Mutating a nanobody against ribonuclease VapC

The target is ribonuclease VapC from Actinomycetota.

Target sequence: MIVVDAGAFLEILLAGPAGARVARLVEQDQVAAPHLFDAEVFHRLLRLEKTGGLHRDAVTTGLADLADAPITRYPHGPLFGAARRFASALSGYDALYAALAALLDGVLVTVDARLARTVSEQFGLTVTCVPTSGR

Starting nanobody, numbered sequentially along the chain: EVQLVESGGGLVQAGGSLGLSCSASGLNFRMYRMGWYRQAPGKQREFVARIGPRGKTYYADTVKGRFTISRDNAKNTVYLQMNSLKPEDTAVYYCSSNFYRVEEYWGQGTLVTVSS

Structure prediction before any mutation:
């Protein structure tokens, strides 16, 4: 069981530098995310379109792929207790992903090295970080 | 190794029906978008139908209402039911499998011939 965050999933949707590695993790396991995942991916695709970072045809494809993604979505209410504890060091959004990973005894998959470090070092959760390449 | 194997092609008279199937192996089938494309002699390969991992279907306008795509995840198989066939439907039909934009696989194709 893995919990995928929006940044990691966007690497798959956009064929980014980490996309193939994230895709391999997602393809081989059951995948979960909190419901906010859909709103986050939606927002980031629209922001990329507005800033000229993504052509409108690619946004249309990405939104269709998001809607058809075989990811189990979880409600936020049951996560608030654990998420509030994680929010001491994480944003509220990141805390909900961490809380779901804890609830499911799963692996958080992210491209964010700071999130991965905080989650593993401060909260002892299992995380796989797939950093985007570059420098 | 991923393999896609089409079957069910053949000769059929106009107005007839034919069912195609595509058996997939070497992939986690339920995670993949499956599709059918076709290529007539001298033409570019064109989209026919597509079915997403959660069963959402899409059709080319030229086949909408006549063709039905379906999948059976327990059998790792995608189907194309073709009804009201026309000579213009004569082509080699290819099965496709996609994991978003990062992986793409193709079958060898099966010939469908529709006679007048």
């Amino acid at each position: 069981m893995i919990v995928v965050d929006a940044g990691a999933f966007l690497e798959i949707l956009l064929a980014g530098p980490a996309g193939a590695r994230v895709a391999r993790l997602v393809e081989q396991d059951q995948v979960a995310a909190p419901h906010l995942f859909d709103a986050e991916v939606f927002h980031r695709l629209l922001r990329l379109e507005k800033t000229g970072g993504l052509h409108r045809d690619a946004v249309t494809t990405g939104l269709a792929d998001l809607a058809d993604a075989p990811i189990t979505r979880y409600p936020h209410g049951p996560l608030f207790g654990a998420a509030r504890r994680f929010a001491s060091a994480l944003s509220g959004y990141d805390a909900l992903y961490a809380a779901l990973a804890a609830l499911l005894d799963g692996v958080l998959v992210t491209v964010d090295a700071r999130l991965a470090r905080t989650v593993s070092e401060q909260f002892g959760l299992t995380v796989t970080c797939v950093p985007t390449s570059g420098r | 190794e991923v393999q896609l194997v089409e079957s069910g092609g053949g000769l059929v008279q106009a107005g007839g029906s034919l069912g195609l199937s595509c058996s997939a192996s070497g992939l986690n089938f339920r995670m993949y978008r499956m599709g059918w494309y076709r290529q007539a002699p001298g033409k570019q390969r064109e989209f026919v139908a597509r079915i997403g991992p959660r069963g959402k279907t899409y059709y080319a306008d030229t086949v909408k209402g006549r063709f039905t795509i379906s999948r059976d995840n327990a059998k790792n198989t995608v189907y194309l039911q073709m009804n009201s066939l026309k000579p213009e439907d004569t082509a080699v039909y290819y099965c496709s499998s996609n994991f978003y934009r990062v992986e793409e696989y193709w079958g060898q194709g099966t010939l469908v011939t529709v006679s007048s």

Every structure and every effect on binding described here is a computed estimate, and none has been measured.

1. The mutation F99H underperforms the starting design in silico. The binder's Phe99, in CDR3, rests against Ala23, Val26 and Glu27 on a target helix, whereas the histidine variant cannot be placed reliably on the target. A smaller, more polar ring is probably a poor match for this largely nonpolar patch.

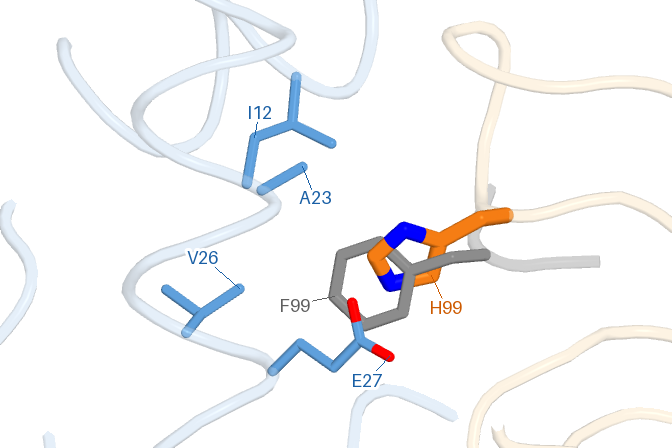
Close-up of F99H near target Ile12, Ala23, Val26 and Glu27, with the old side chain in gray, the new one in orange and target residues in blue. These views use one predicted model apiece and draw its polar contacts as dashes; the description keeps to bonds found in a majority of the models.

2. Combining Y32G with F99H also underperforms the incumbent, the best design so far. The binder's Tyr32, in CDR1, lies against target Glu27 and hydrogen-bonds to it, and glycine has no side chain to do either. No dependable binding mode emerges, but since F99H is unfavorable alone, the cost of Y32G cannot be separated out.

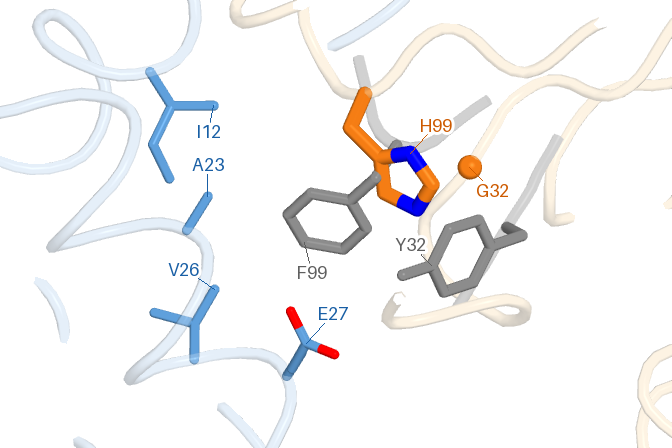
F99H and Y32G, shown with target Ile12, Ala23, Val26 and Glu27.

3. With Y58M and Y100R, the nanobody underperforms in silico. Its Tyr58, in CDR2, only grazes target Ala64, while its Tyr100, in CDR3, sits against Phe9, Ile12, Leu13 and Asp65. The variant's position on the target is uncertain. Putting a charge among those hydrophobic side chains is the likelier cause, although the step does not isolate it.

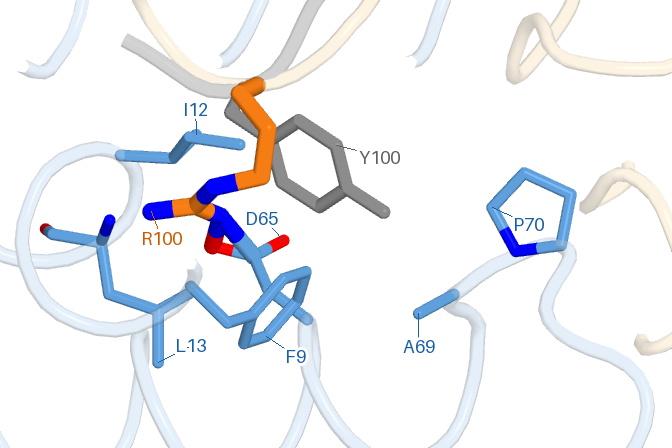
Y100R, shown with target Phe9, Ile12, Leu13, Asp65, Ala69 and Pro70.

4. The CDR3 pair F99W and R101I underperforms the incumbent. Tryptophan keeps binder position 99 aromatic but may be too large for the space beside target Ala23 and Val26. Isoleucine replaces an arginine that merely brushes target Leu13, Leu14 and Ala15. The prediction settles on no clear complex, and either mutation could be responsible.

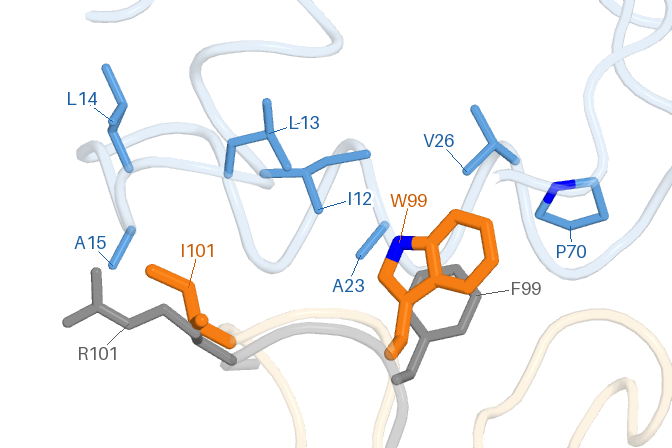
F99W and R101I, shown with target Ile12, Leu13, Leu14, Ala15, Ala23, Val26 and Pro70.

5. In this step, M31Y underperforms in silico. The binder's Met31, in CDR1, touches both Val26 on the target helix and Pro70 in a target loop. With tyrosine there, the docking becomes uncertain. A flexible chain may adapt to this site more easily than a broad, rigid ring.

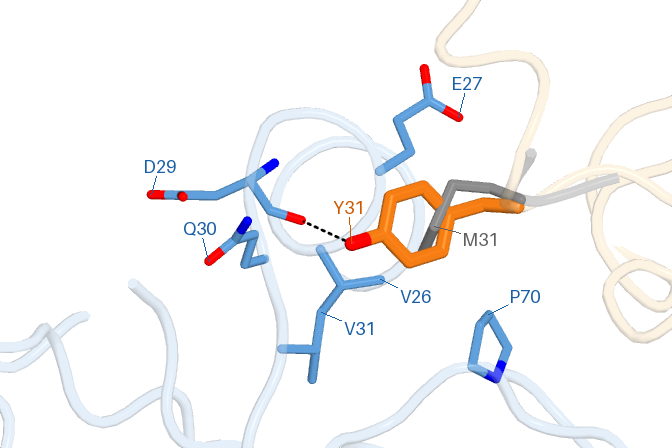
M31Y, shown with target Val26, Glu27, Asp29, Gln30, Val31 and Pro70.

6. On its own, R101T underperforms the incumbent. The binder's Arg101 makes only glancing contact with target Leu13, Leu14 and Ala15, yet the threonine variant has no well-defined placement. Such light contacts do not explain the result.

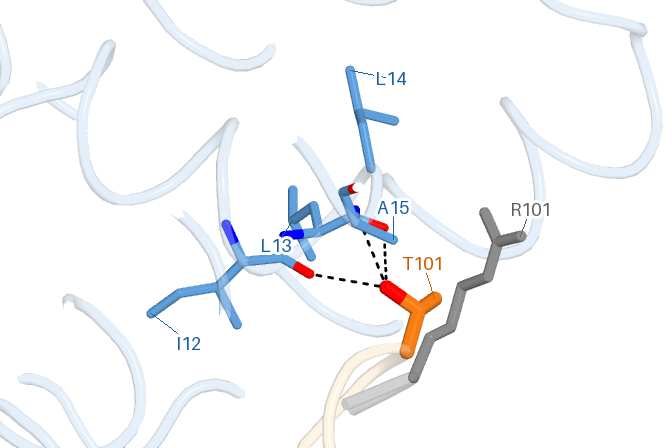
R101T, shown with target Ile12, Leu13, Leu14 and Ala15.

7. The variant carrying Y32D underperforms in silico. It gives up the binder tyrosine's packing and hydrogen bond with target Glu27, and no reliable complex is predicted. The loss of the ring is a plausible reason, perhaps aggravated by bringing one carboxylate close to another.

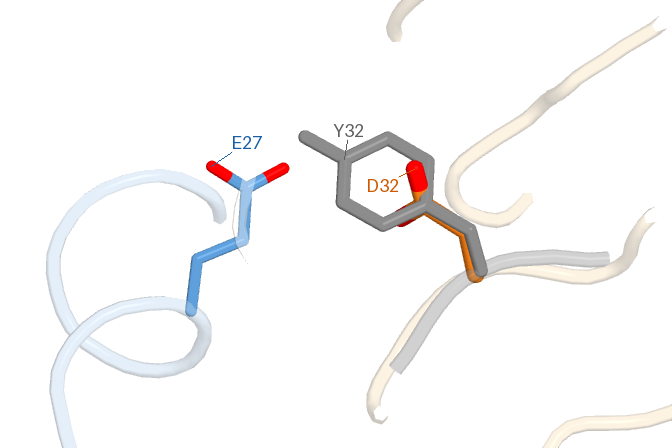
Y32D, shown with target Glu27.

8. R33Q outperforms the incumbent in silico and is carried forward. The binder's Arg33, in CDR1, forms a salt bridge with Asp65 on a target helix, while Gln33 makes no lasting contact with the target. The contacts therefore do not account for the gain. Salt bridges must repay the cost of stripping water from their charges, and this one appears dispensable.

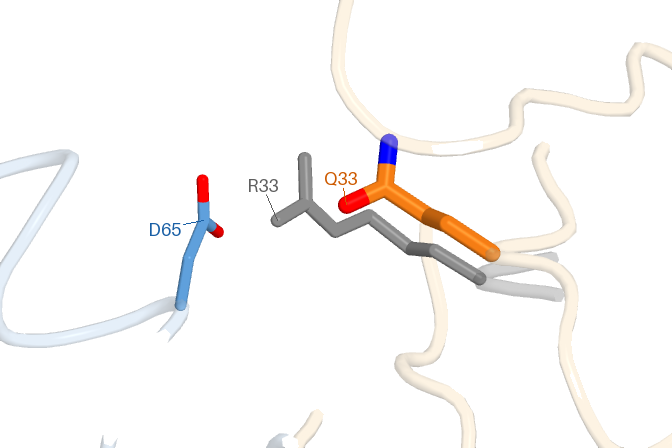
R33Q, shown with target Asp65.

9. Y100K underperforms the new incumbent by a wide margin. The binder loses the ring that lies against target Phe9, Ile12, Leu13 and Asp65, and its placement becomes unreliable. This single mutation supports the reading of step 3: even with an aspartate nearby, the site seems to favor a broad aromatic surface over a positive charge.

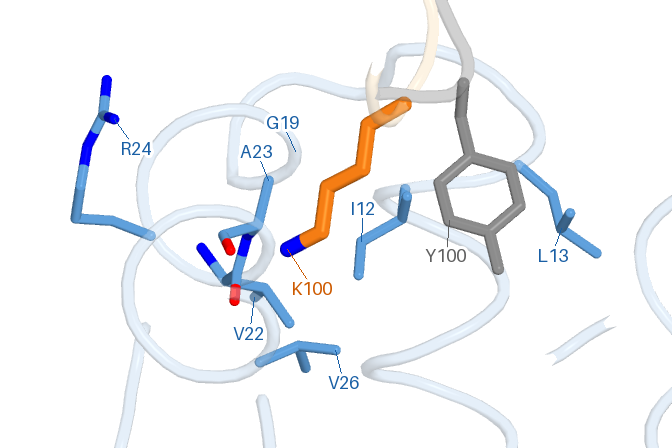
Y100K, laid onto the earlier design's pose and shown with target Ile12, Leu13, Gly19, Val22, Ala23, Arg24 and Val26.

10. Together, the CDR2 mutations G52I and R54F heavily underperform in silico. The binder's Gly52 just reaches target Asp68. Its Arg54 makes a backbone hydrogen bond to that residue and lies along Asp68, Ala69 and Pro70, close to the like charge of Arg73. The variant finds no convincing fit. Isoleucine may crowd the loop, or phenylalanine may suit the partly polar surface poorly.

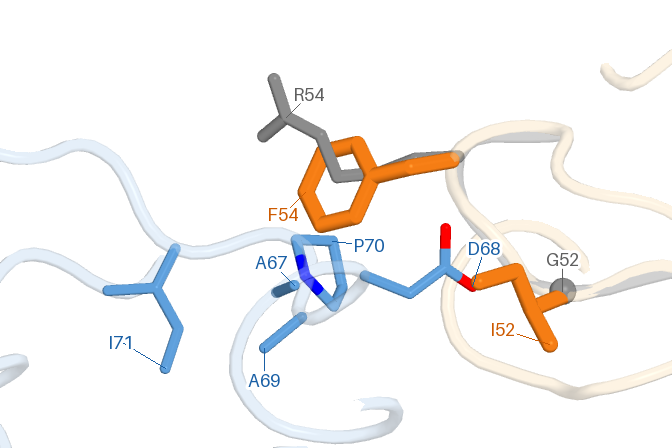
R54F and G52I, laid onto the earlier design's pose and shown with target Ala67, Asp68, Ala69, Pro70 and Ile71.

11. The mutation R101W greatly underperforms the incumbent. In the design carrying Gln33, the binder's Arg101 hydrogen-bonds to the backbone of target Leu13, whereas the tryptophan variant cannot be positioned with confidence. Neither a small nor a large replacement has helped, so arginine's long reach and polar tip may matter more than its light starting contacts suggest.

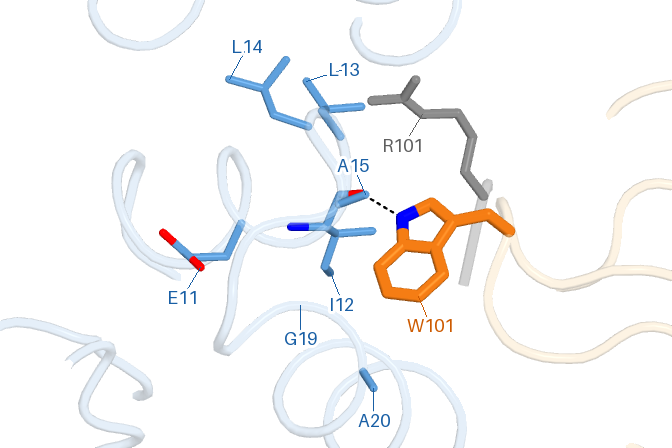
R101W, shown with target Glu11, Ile12, Leu13, Leu14, Ala15, Gly19 and Ala20.

12. Tried again, now alongside Gln33, Y32D underperforms sharply in silico. The incumbent's Tyr32 lies against target Glu27 without the earlier hydrogen bond, yet replacing it still leaves the complex ill-defined. This suggests that the ring's packing is valuable in itself, though repulsion between the acids may contribute.

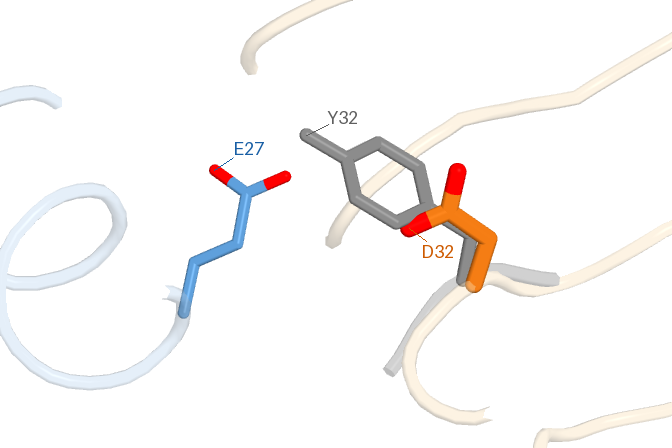
Y32D, shown with target Glu27.

13. A variant with Y32N and E103L far underperforms the incumbent. Asparagine removes the binder's ring from target Glu27 without adding a charge, and leucine replaces a CDR3 glutamate that only skims target Arg24. No trustworthy arrangement is predicted. Losing Tyr32 would fit the earlier steps, but the effect of Leu103 alone is unknown.

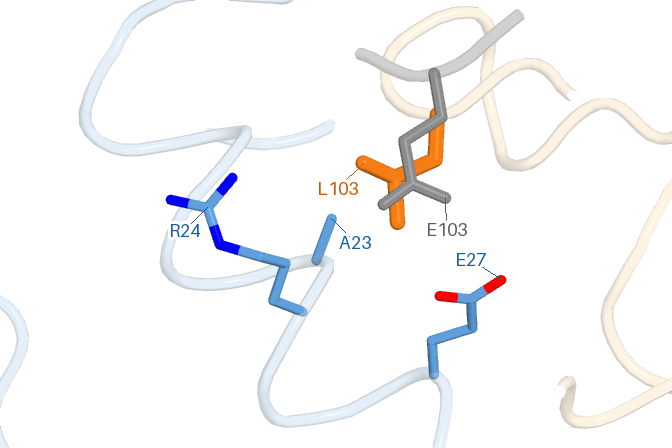
E103L, shown with target Ala23, Arg24 and Glu27.

14. R54K with E103F outperforms the incumbent by a wide margin in silico, and both mutations are kept. The binder's Lys54 still lies against target Asp68 and Pro70, but it hydrogen-bonds to the backbone of Ala67, while the arginine's bond to Asp68 and contact with Ala69 disappear. The like charge of target Arg73 remains close. Where Glu103 hardly met the target, Phe103 rests on Ala23 and Arg24, although the binder's Val102 loses touch with Gly19. An aromatic ring can cover both an alanine and the flat face or hydrocarbon stem of an arginine. That added packing is a plausible source of the gain, but neither mutation is tested alone.

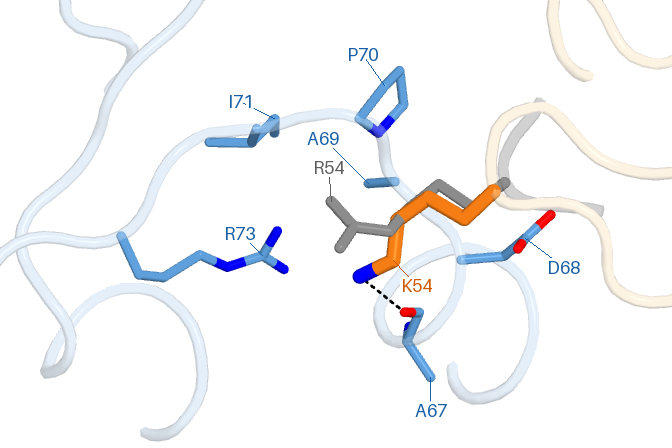
R54K, shown with target Ala67, Asp68, Ala69, Pro70, Ile71 and Arg73.

15. The pair M31N and Y100V strongly underperforms in silico. The binder's Asn31 keeps contact with target Pro70 and trades packing on Val26 for hydrogen bonds to the backbone of Glu27 and Asp29. Val100 reaches only Ile12, leaving Phe9, Leu13 and Asp65 behind. Elsewhere in the binder, Lys54 moves its hydrogen bond from the backbone of target Ala67 to that of Ile71, Lys56 meets Asp68, and Arg101 bonds to the Leu13 backbone. Meanwhile Asn28 loses a backbone hydrogen bond to target Glu27, and Phe99 parts from Ile12. The new polar contacts apparently cannot offset the losses, with Tyr100 the likelier, though unproven, cause.

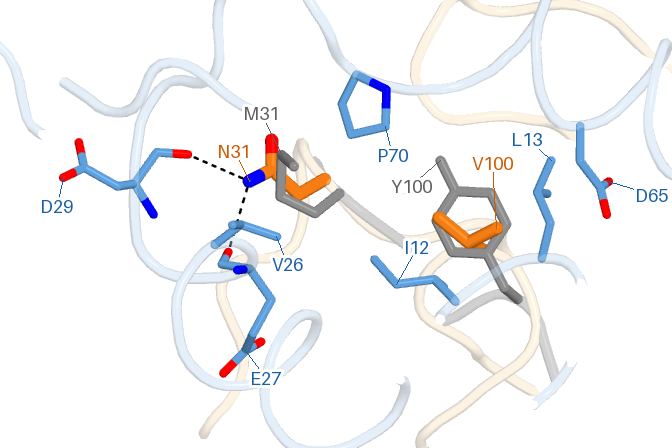
Y100V and M31N, shown with target Ile12, Leu13, Val26, Glu27, Asp29, Asp65 and Pro70.

16. M31K performs about level with the incumbent in silico and is not adopted. In place of methionine's packing on target Val26 and Pro70, the binder's lysine lies against Glu27 and hydrogen-bonds to the backbone of Val26 and Asp29. Lys54 also gains a backbone hydrogen bond to target Asp68, while Phe99 loses contact with Ile12. The exchanges seem to balance, suggesting that a long, flexible side chain can serve at position 31 in either way.

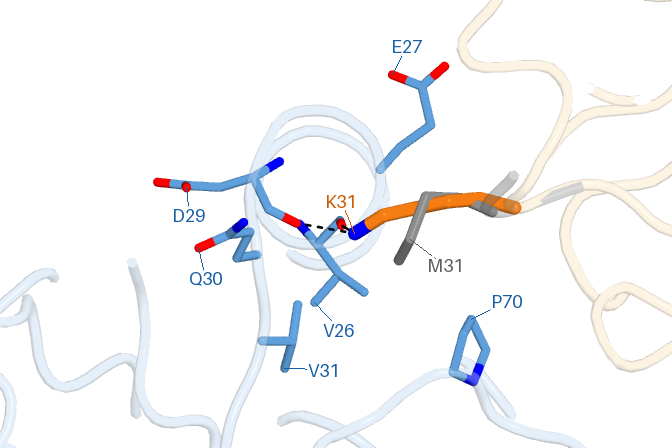
M31K, shown with target Val26, Glu27, Asp29, Gln30, Val31 and Pro70.

The best design overall is the one from step 14, carrying R33Q, R54K and E103F. It far outperforms the starting nanobody in silico, and its interface is predicted with confidence.

Final sequence: EVQLVESGGGLVQAGGSLGLSCSASGLNFRMYQMGWYRQAPGKQREFVARIGPKGKTYYADTVKGRFTISRDNAKNTVYLQMNSLKPEDTAVYYCSSNFYRVFEYWGQGTLVTVSS

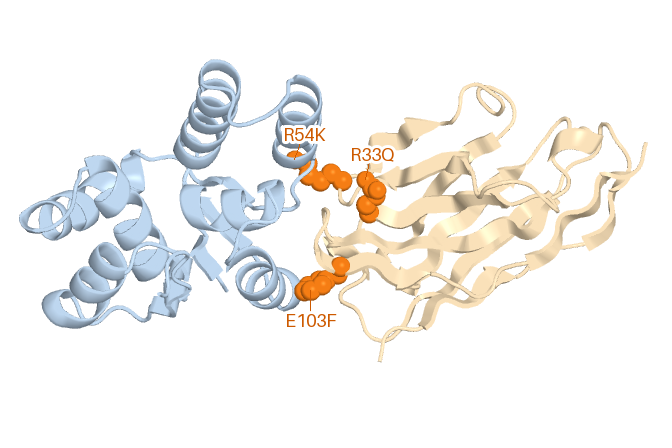
The whole final complex, with the target in pale blue, the binder in pale orange and the side chains that differ from the start as orange spheres.

Against VapC, the predictions favor a CDR3 that lays aromatic and nonpolar side chains across the target's helices. The binder's Tyr100 covers target Phe9, Ile12, Leu13 and Asp65, and its Phe99 covers Ile12, Ala23, Val26 and Glu27. Val102 adds packing on Ile12, Ala20 and Ala23, and Phe103 extends it to Arg24. Arginine remains the preferred residue at binder position 101, despite its sparse contacts.

In CDR1, the favored design holds target Glu27 through packing and hydrogen bonds from Asn28 and Tyr32. Position 31 accepts flexible methionine or lysine, and glutamine is preferred to arginine at position 33. In CDR2, Pro53 rests on target Pro70, and Lys54 combines packing with a hydrogen bond to the target backbone.

The predictions argue against lysine at binder position 100, histidine at 99, aspartate at 32, tyrosine at 31, and threonine or tryptophan at 101. More broadly, every variant that gives up Tyr32, Phe99 or Tyr100 underperforms in silico, so the predictions favor keeping these rings and building around them.